Scientist: The target is N-acetylglucosaminylphosphatidylinositol deacetylase, a bacterial protein.
Target sequence: MKQRVLVVAPHPDDETLGCGGTLLKHKTRGDDIFCLFITNVFVCDGYSEETVACRQSEIETVVKTYGIEKTLKLDLPASKLDTVALVNLVGSIREIFMAVKPSVVYIPGRNDIHSDHTITFAASVSALKSFRCPFVRRVLMYETISETEFAPPLSCSGFTPNSFSDISEYLEQKIAIMKIYNNELCEHPFPRSVNNIRALATFRGATAGVTYAESFMLLRETW
Starting binder: GKTAEEIIEEVKGMSSDEVIEEMLKYLEEEYEIPSELVSLIKDFLKDNKGKTAAEIFLTALNQFRDLPDDQFADVVLGVDLVMVALAKQ

Predicted complex (target, then binder):
């Protein structure tokens, strides 16, 4: 049976920063890919109509490029997840898990001090714990440049990867997909740069004994 | 089992201490949060009395960041749910 793969992305672009090479690898294997976007940008939150329209077009292009079966959106306000009752977010995520029945779930890291990532992480873990998700066989936590590396380096809650995906054949495609998200990349020494995306993949690759890797914390596996 | 909305409606009109106790009991029963973490949430709420709900939630995210993943999620959910219930009493 094909694997059913769901990535939970607090913002559009997180799925590619954390999992882009791995999602391309899933696509090559013929897996069914689903993406849940938690937040979006809206005019009522101060974004221009042009920005909102551009983001929508970017998401559609990225979805097509990954061959994503179904794009799922909660359309919650970006940078404001702390204003949403967490139990409601848990419930919404759980309904998606029950509808999709993924066997593999990728969730964001929790090392962002005040961000939508930490809240999405907590809600996802709670949704997975509560319940009648026996179909979920693997849960992996991904890292994102400019979020994960800002966590205090002495914290025991740091990102300590134990699972590595060889993306040596997919890194350049991952970079091309990140460029679809207009204005998300800037030139080095900006943390979210092509140079830094390649540097992280190189660093994780060396740990895994491959040219380029994406790394994860495997939180749970049943096989 | 009861939804969060149902229990929040049931605790309307109770004192703040009664709301906290009922919501923590609900968390233990419906979300199977261990009694140790329920006690941790209760002590945290006592220590942060007088702060706004937003301040308390952000304080919890920082204070409990070193907990194991499942315990962190339990504590943050519990704090948030109790604060939602207190805001609606």
């Amino acid at each position: 049976m094909k694997q059913r793969v769901l990535v939970v992305a607090p913002h559009p672009d997180d799925e590619t920063l954390g999992c882009g090479g791995t999602l391309l690898k899933h696509k090559t294997r013929g897996d069914d890919i689903f993406c849940l976007f938690i937040t979006n940008v809206f005019v009522c939150d101060g974004y221009s109509e042009e920005t909102v329209a551009c983001r929508q077009s970017e998401i559609e292009t990225v979805v097509k490029t990954y061959g994503i079966e179904k794009t799922l959106k909660l359309d919650l306000p970006a940078s404001k997840l702390d204003t949403v009752a967490l139990v409601n977010l848990v419930g919404s995520i759980r309904e998606i898990f029950m509808a999709v029945k993924p066997s593999v779930v990728y969730i964001p890291g929790r090392n962002d001090i005040h961000s939508d990532h930490t809240i999405t992480f907590a809600a996802s873990v709670s949704a997975l714990k509560s319940f009648r998700c026996p179909f979920v066989r693997r849960v992996l936590m991904y890292e994102t440049i400019s979020e994960t590396e800002f966590a205090p380096p002495l914290s025991c809650s740091g990102f300590t990867p134990n699972s590595f995906s060889d993306i040596s054949e997919y890194l350049e495609q991952k970079i091309a997909i990140m460029k679809i998200y207009n204005n998300e990349l800037c030139e080095h020494p900006f943390p979210r740069s092509v140079n830094n995306i390649r540097a992280l993949a190189t660093f994780r690759g060396a740990t895994a004994g491959v040219t380029y890797a994406e790394s994860f914390m495997l939180l749970r596996e049943t096989w | 089992g009861k939804t969060a909305e149902e229990i929040i409606e049931e605790v309307k009109g109770m004192s703040s201490d009664e709301v906290i106790e009922e919501m923590l009991k609900y968390l233990e029963e419906e979300y199977e949060i261990p009694s140790e973490l329920v006690s941790l949430i209760k002590d945290f709420l006592k220590d942060n009395k007088g702060k706004t709900a937003a301040e308390i939630f952000l304080t919890a995210l920082n204070q409990f960041r070193d907990l194991p993943d499942d315990q962190f999620a339990d504590v943050v959910l519990g704090v948030d749910l109790v604060m939602v219930a207190l805001a609606k009493q």
Structures and binding outcomes here are both model predictions, and experiments might show something different. Does the binder bind the target better with R65L + D69V?

Colleague: Yes, better, by prediction, so both substitutions carry forward. Residue 65 is in a binder loop and 69 is in helix 5. R65 made backbone H-bonds to the target's R110 and S157; L65 keeps the one to R110 and packs against that residue. D69 gives up a salt bridge with R110, but V69 rests on F121, V125 and L219. A nonpolar side chain probably suits those nonpolar neighbours better than a charged one. The two changes came together, so neither earns the credit alone.

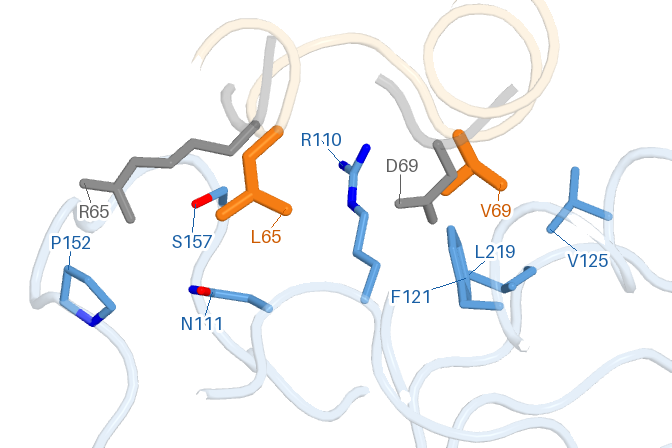
R65L + D69V, with the old side chains in gray, the new ones in orange and target residues including R110, F121, V125 and L219 in blue. These views use one predicted model apiece and draw its polar contacts as dashes; some don't hold up in repeat predictions, and the text doesn't count them.

Scientist: With L65 and V69 now in the parent sequence, assess whether the L65I + L77I mutant is likely to gain or lose affinity for the target.

Colleague: Likely to lose affinity, and by a large margin in the predictions. The parent sequence stays. L65 packs on R110, while L77, in helix 5, packs on the target's L86 and V87. With both changed to isoleucine, the model no longer settles on a trustworthy bound arrangement. All these side chains are nonpolar, so the difference may lie in shape, though the pair can't tell us which position matters more.

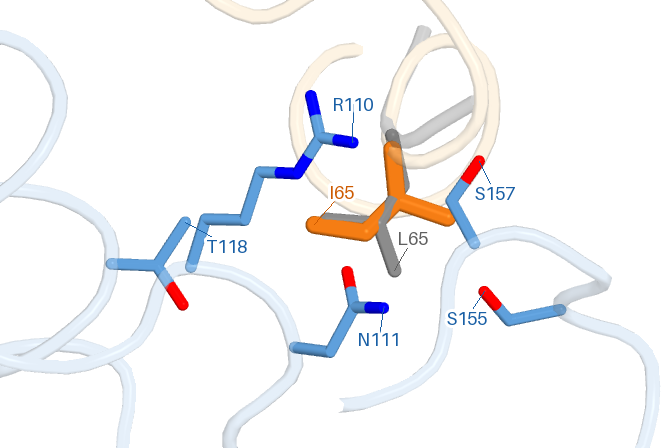
L65I, shown with target residues including R110, N111 and S157.

Scientist: True or false: V69I + L77V would boost the binder's predicted affinity for the target.

Colleague: False; predicted affinity goes down, far down, and neither change is kept. In the parent sequence V69 sits against F121, V125 and L219, and L77 against L86 and V87. The mutant has no reliable predicted pose to compare. One side chain grows slightly and the other shrinks, so fit is a plausible concern at either place, but the result doesn't separate them.

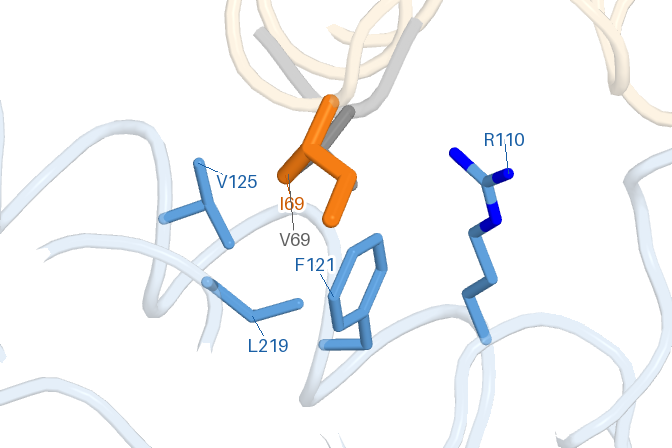
V69I, shown with target residues R110, F121, V125 and L219.

Scientist: Would the L67S + A73Y mutant be preferred over the parent sequence for engaging the target?

Colleague: No, the parent sequence is predicted to bind far better, and it remains the reference. L67 is in the loop before helix 5 and reaches R110 through a backbone H-bond. A73, in the helix, packs on the target's A122 and V125. Tyrosine is much larger than alanine, so crowding at 73 is a reasonable inference. Still, L67S came with it, and the model gives no dependable interface for the mutant.

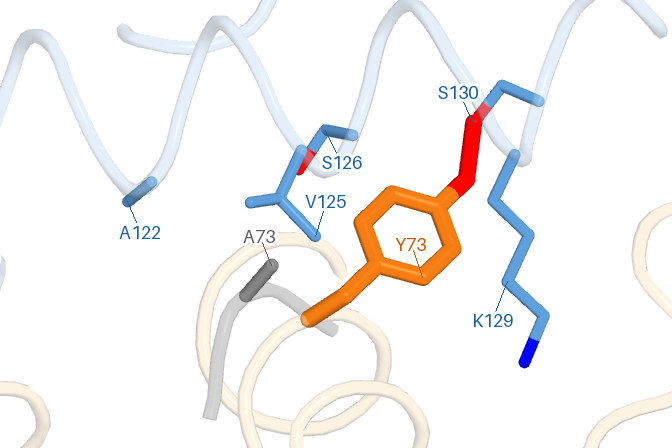
A73Y, shown with target residues including A122, V125 and K129.

Scientist: Does the binder bind the target better with L65P + V69A?

Colleague: No, much worse, according to the predictions; the parent sequence is unchanged. L65 has its backbone H-bond and packing at R110, and V69 covers F121, V125 and L219. Alanine offers less nonpolar surface than valine, which may weaken that patch. Proline at 65 could also matter, and without a credible pose the two effects can't be untangled.

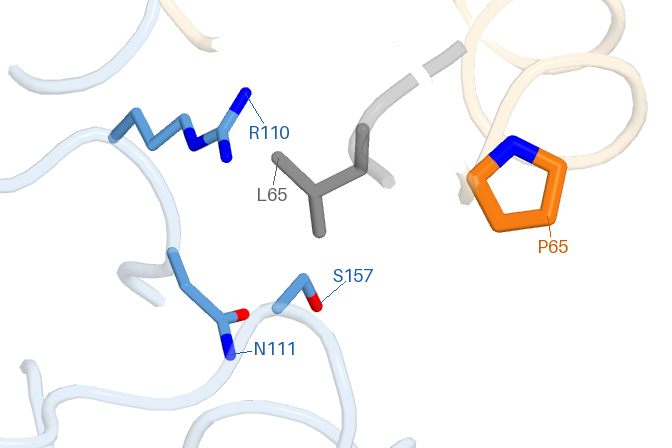
L65P laid onto the earlier design's pose, with target residues R110, N111 and S157.

Scientist: Assess whether the A73K + V76R mutant is likely to gain or lose affinity for the target.

Colleague: Likely to lose affinity, with a large predicted drop, so A73 and V76 stay. Both are in helix 5: A73 lies against A122 and V125, and V76 is only lightly in touch with L86 and A122. The mutant puts two long, positively charged side chains beside small or nonpolar target residues, probably a poor match. The predicted complex is too uncertain to show where either one goes.

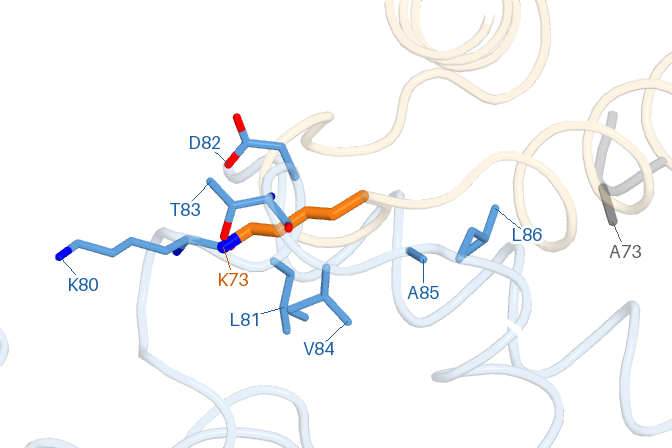
A73K laid onto the earlier design's pose, with target residues K80 through L86.

Scientist: True or false: K2L + E10L + E30W would boost the binder's predicted affinity for the target.

Colleague: True, predicted affinity goes up, and all three substitutions join the parent sequence. Their own contacts explain little. L2, near the start of the chain, gains only a light touch on V87. L10, in helix 1, has no steady target contact, as before. W30, in helix 2, loses E30's slight contact with R132. Elsewhere, unchanged A4 gains a backbone H-bond to N88. That may help, but the source of the gain is unresolved.

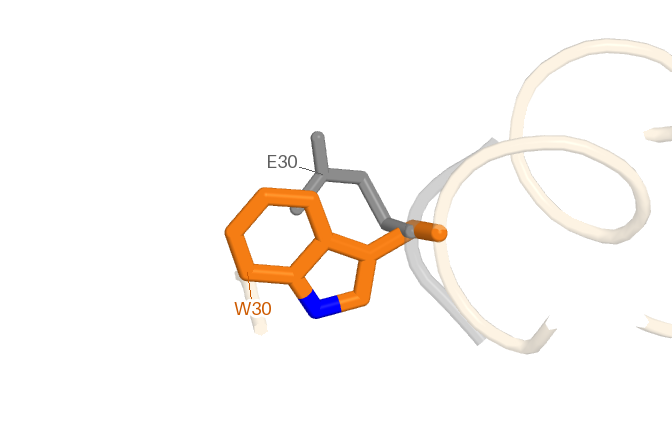
E30W, with no target residue close enough to be drawn.

Scientist: Would the E5Y + A73M + V84Y mutant be preferred over this new parent sequence for engaging the target?

Colleague: No, the parent sequence is predicted to bind far better, so none of the three is kept. E5 in helix 1 brushes N88, and V84 near the end of helix 5 brushes A85. A73 has the firmer contact, on A122 and V125. Methionine is nonpolar but larger than alanine, so size may again be the difficulty there. The two tyrosines could share the blame, and the predicted pose is unreliable.

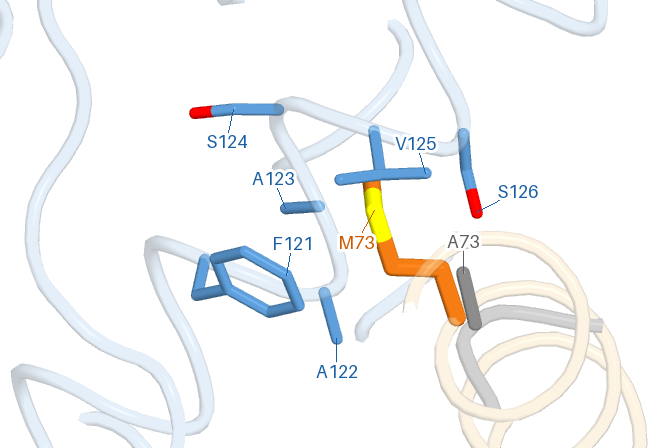
A73M laid onto the earlier design's pose, with target residues including F121, A122 and V125.

Scientist: Does the binder bind the target better with F57L + D70S?

Colleague: No, far worse, the predictions say, and the parent sequence holds. F57, in helix 4, packs on the target's D82 and I119; D70, in helix 5, only grazes V125. Leucine is nonpolar but lacks phenylalanine's aromatic ring, which may matter at 57. That is tentative, because D70S changed too and no convincing pose emerges.

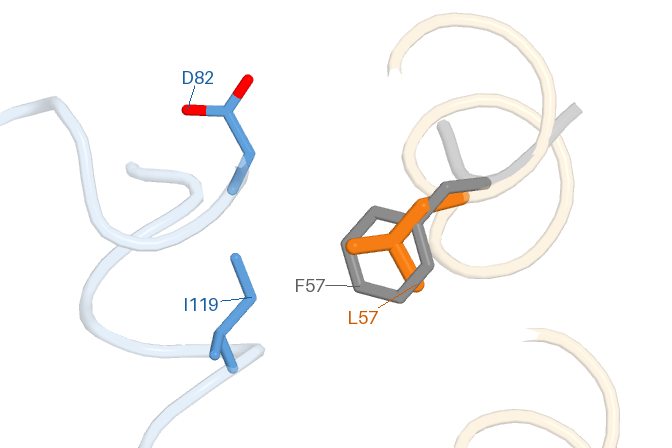
F57L, shown with target residues D82 and I119.

Scientist: Assess whether the L65D + L77I mutant is likely to gain or lose affinity for the target.

Colleague: Likely to lose affinity, again by a large predicted margin; L65 and L77 remain. L65 now packs on R110, N111, L154 and S157, besides its backbone H-bond to R110. An acid near R110 might look attractive on charge alone, yet the mutant does badly. L77I may contribute, since L77 covers L86 and V87. With no trusted pose, the contacts don't settle the cause.

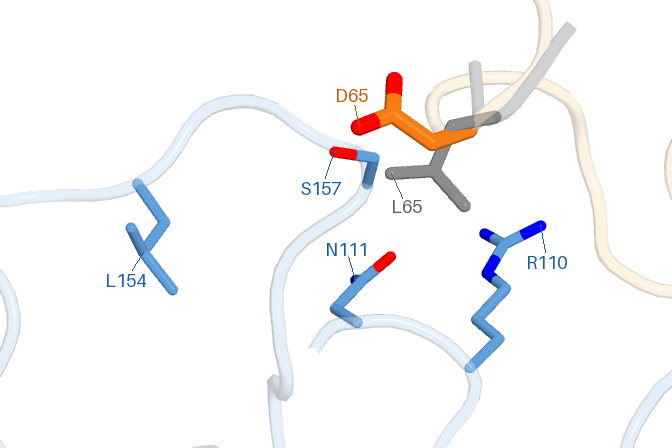
L65D, shown with target residues R110, N111, L154 and S157.

Scientist: True or false: F57V + V84I would boost the binder's predicted affinity for the target.

Colleague: False; predicted affinity goes down sharply, and neither substitution is adopted. F57 packs on D82 and I119, while V84 makes only slight contact with A85. Valine is smaller than phenylalanine and has no ring, so lost packing at 57 is a fair inference. V84I is a milder change but can't be cleared, as the mutant's interface isn't predicted with confidence.

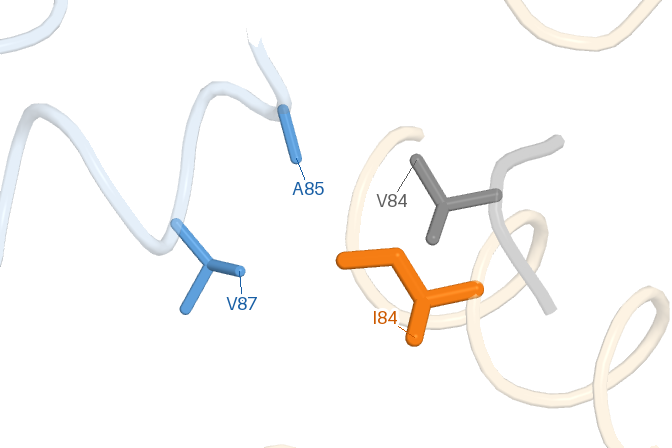
V84I, shown with target residues A85 and V87.

Scientist: Would the F72W + V84L mutant be preferred over the parent sequence for engaging the target?

Colleague: Yes, it is predicted to bind better, and both substitutions carry forward. F72, in helix 5, packs on R110, T118 and F121; W72 keeps those contacts and adds A122. L84 lightly touches V87 as well as A85. There are costs: the backbone H-bonds from L65 and L67 to R110 disappear, as does A73's packing on A122. Tryptophan's larger aromatic surface may outweigh them, though V84L could also contribute.

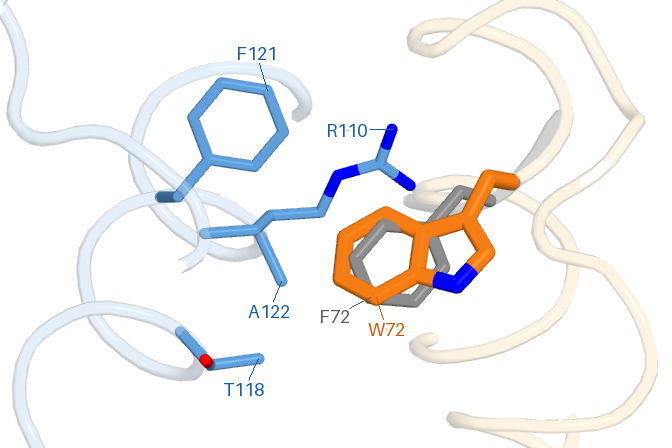
F72W, shown with target residues R110, T118, F121 and A122.

Scientist: So W72 and L84 are now in the parent sequence. Does the binder bind the target better with D70W + D80V?

Colleague: No, far worse in the predictions, so both aspartates stay. D70 barely meets V125. D80, further along helix 5, uses its side chain to H-bond the backbone of the target's L86 and also packs there. Valine can't make that side-chain H-bond, a likely loss. The bulky tryptophan at 70 is a second suspect, and the mutant has no dependable pose.

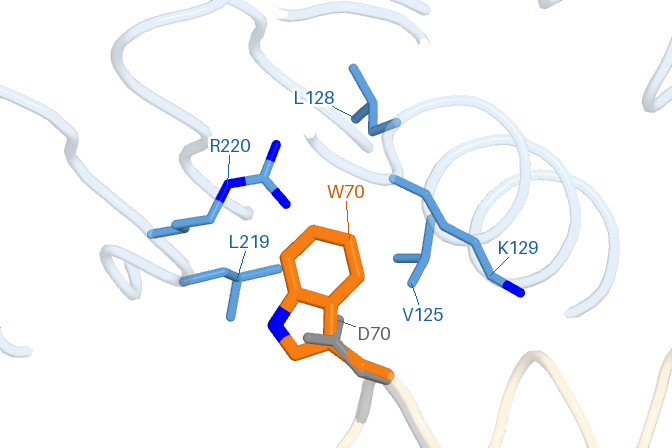
D70W, shown with target residues including V125, K129 and L219.

Scientist: Assess whether the L58K + D66N mutant is likely to gain or lose affinity for the target.

Colleague: Likely neither; predicted affinity roughly holds, and the parent sequence is retained. L58, in helix 4, packs on H114, and K58 loses any steady target contact. D66, in the loop, packs on C156, and N66 keeps only a faint touch. These contacts are probably minor contributors, at least for this pair of changes.

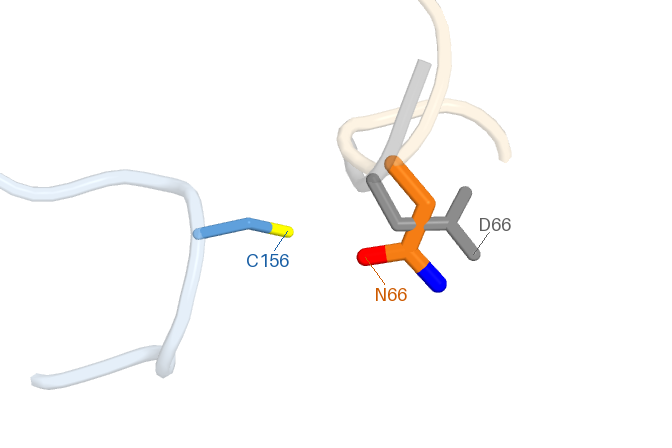
D66N, shown with target residue C156.

Scientist: True or false: L2Q + L77M would boost the binder's predicted affinity for the target.

Colleague: False; predicted affinity goes down by a wide margin, and L2 and L77 remain. Q2 still lightly touches V87, much as L2 does. L77 changes more: its packing on L86 and V87 shrinks to slight contact with L86 and S126. Methionine is nonpolar too, so polarity isn't the issue at 77. The lost packing is the likelier reason, though the substitutions weren't separated.

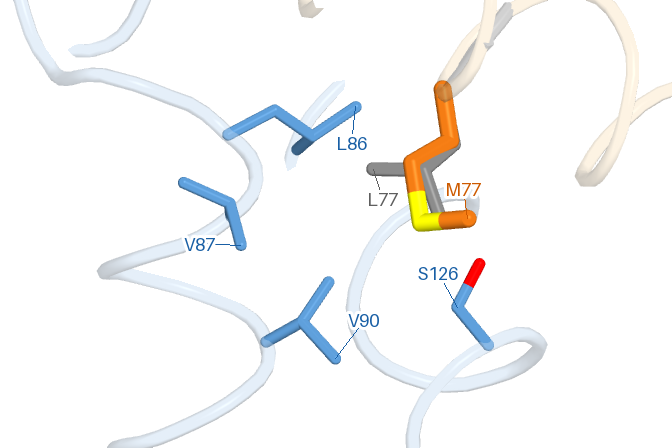
L77M, shown with target residues L86, V87, V90 and S126.

Scientist: Would the L58T + D74Y + L77I mutant be preferred over the parent sequence for engaging the target?

Colleague: No, the parent sequence is predicted to bind far better, and nothing changes in it. L58 packs on H114, D74 in helix 5 forms a salt bridge with the target's K129, and L77 packs on L86 and V87. Tyrosine lacks aspartate's negative charge, so losing that salt bridge probably hurts. But three positions moved at once, and the model finds no firm pose.

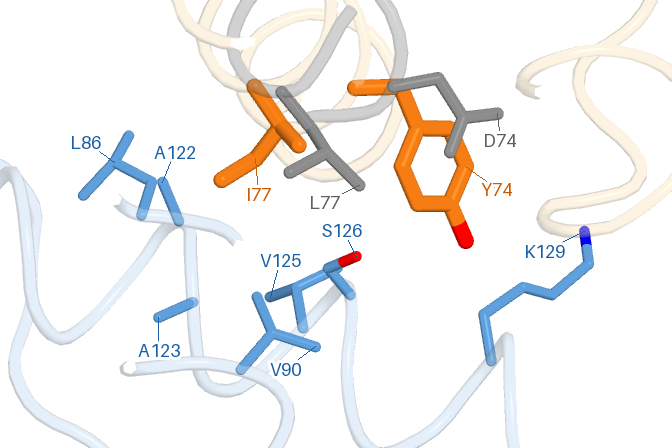
L77I and D74Y, shown with target residues including L86, V125, S126 and K129.

Scientist: Does the binder bind the target better with V69F + L77K?

Colleague: No, much worse, as predicted, so V69 and L77 stay. V69 packs on F121 in this parent sequence, and L77 on L86 and V87. Lysine brings a positive charge to a nonpolar patch, a likely mismatch. Phenylalanine is nonpolar but much bigger than valine, so it may not fit either. The pose is too uncertain to apportion the loss.

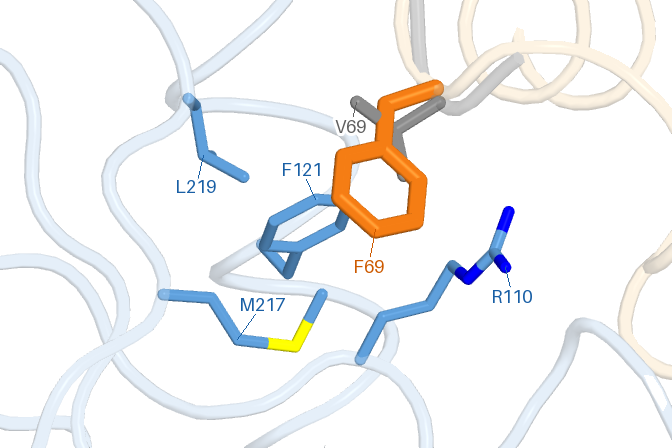
V69F, shown with target residues R110, F121, M217 and L219.

Scientist: Which sequence stands as the overall best?

Colleague: The one that took up F72W + V84L, which also carries K2L, E10L, E30W, R65L and D69V. It is predicted to bind far better than the starting binder, with a confident modelled interface.
Final binder: GLTAEEIIELVKGMSSDEVIEEMLKYLEEWYEIPSELVSLIKDFLKDNKGKTAAEIFLTALNQFLDLPVDQWADVVLGVDLVMLALAKQ

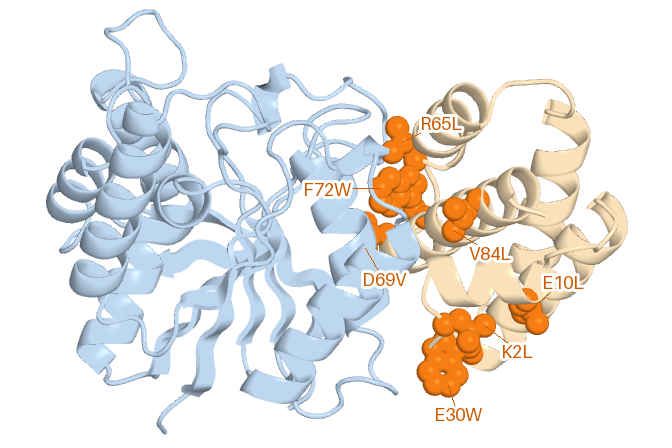
The whole final complex, with the target in pale blue, the binder in pale orange and the side chains that differ from the start as orange spheres.

Scientist: What does this target want from a binder?

Colleague: The predictions favor a helix 5 with a mostly nonpolar face and a few well-placed acids. W72 offers a broad aromatic surface to R110, T118, F121 and A122. V69 suits F121 as a mid-sized nonpolar residue: alanine, isoleucine and phenylalanine all appear in losing mutants. L77 belongs on L86 and V87; isoleucine, valine, methionine and lysine all fare badly there, always with other changes alongside. Position 73 seems to want something small, since tyrosine, lysine and methionine all coincide with large losses.

Keep D74 for K129 and D80 for the backbone of L86. Outside that helix, F57 looks worth keeping aromatic, and L65 is safer than isoleucine, proline or aspartate beside R110. W30 packs on R132 in the final model, and A4 holds N88 through its backbone. L58 and D66 look more forgiving, at least toward lysine and asparagine.

So avoid bulk at 73, charge at 77 and the loss of either acid. Hold each rule loosely, because no substitution was tested alone.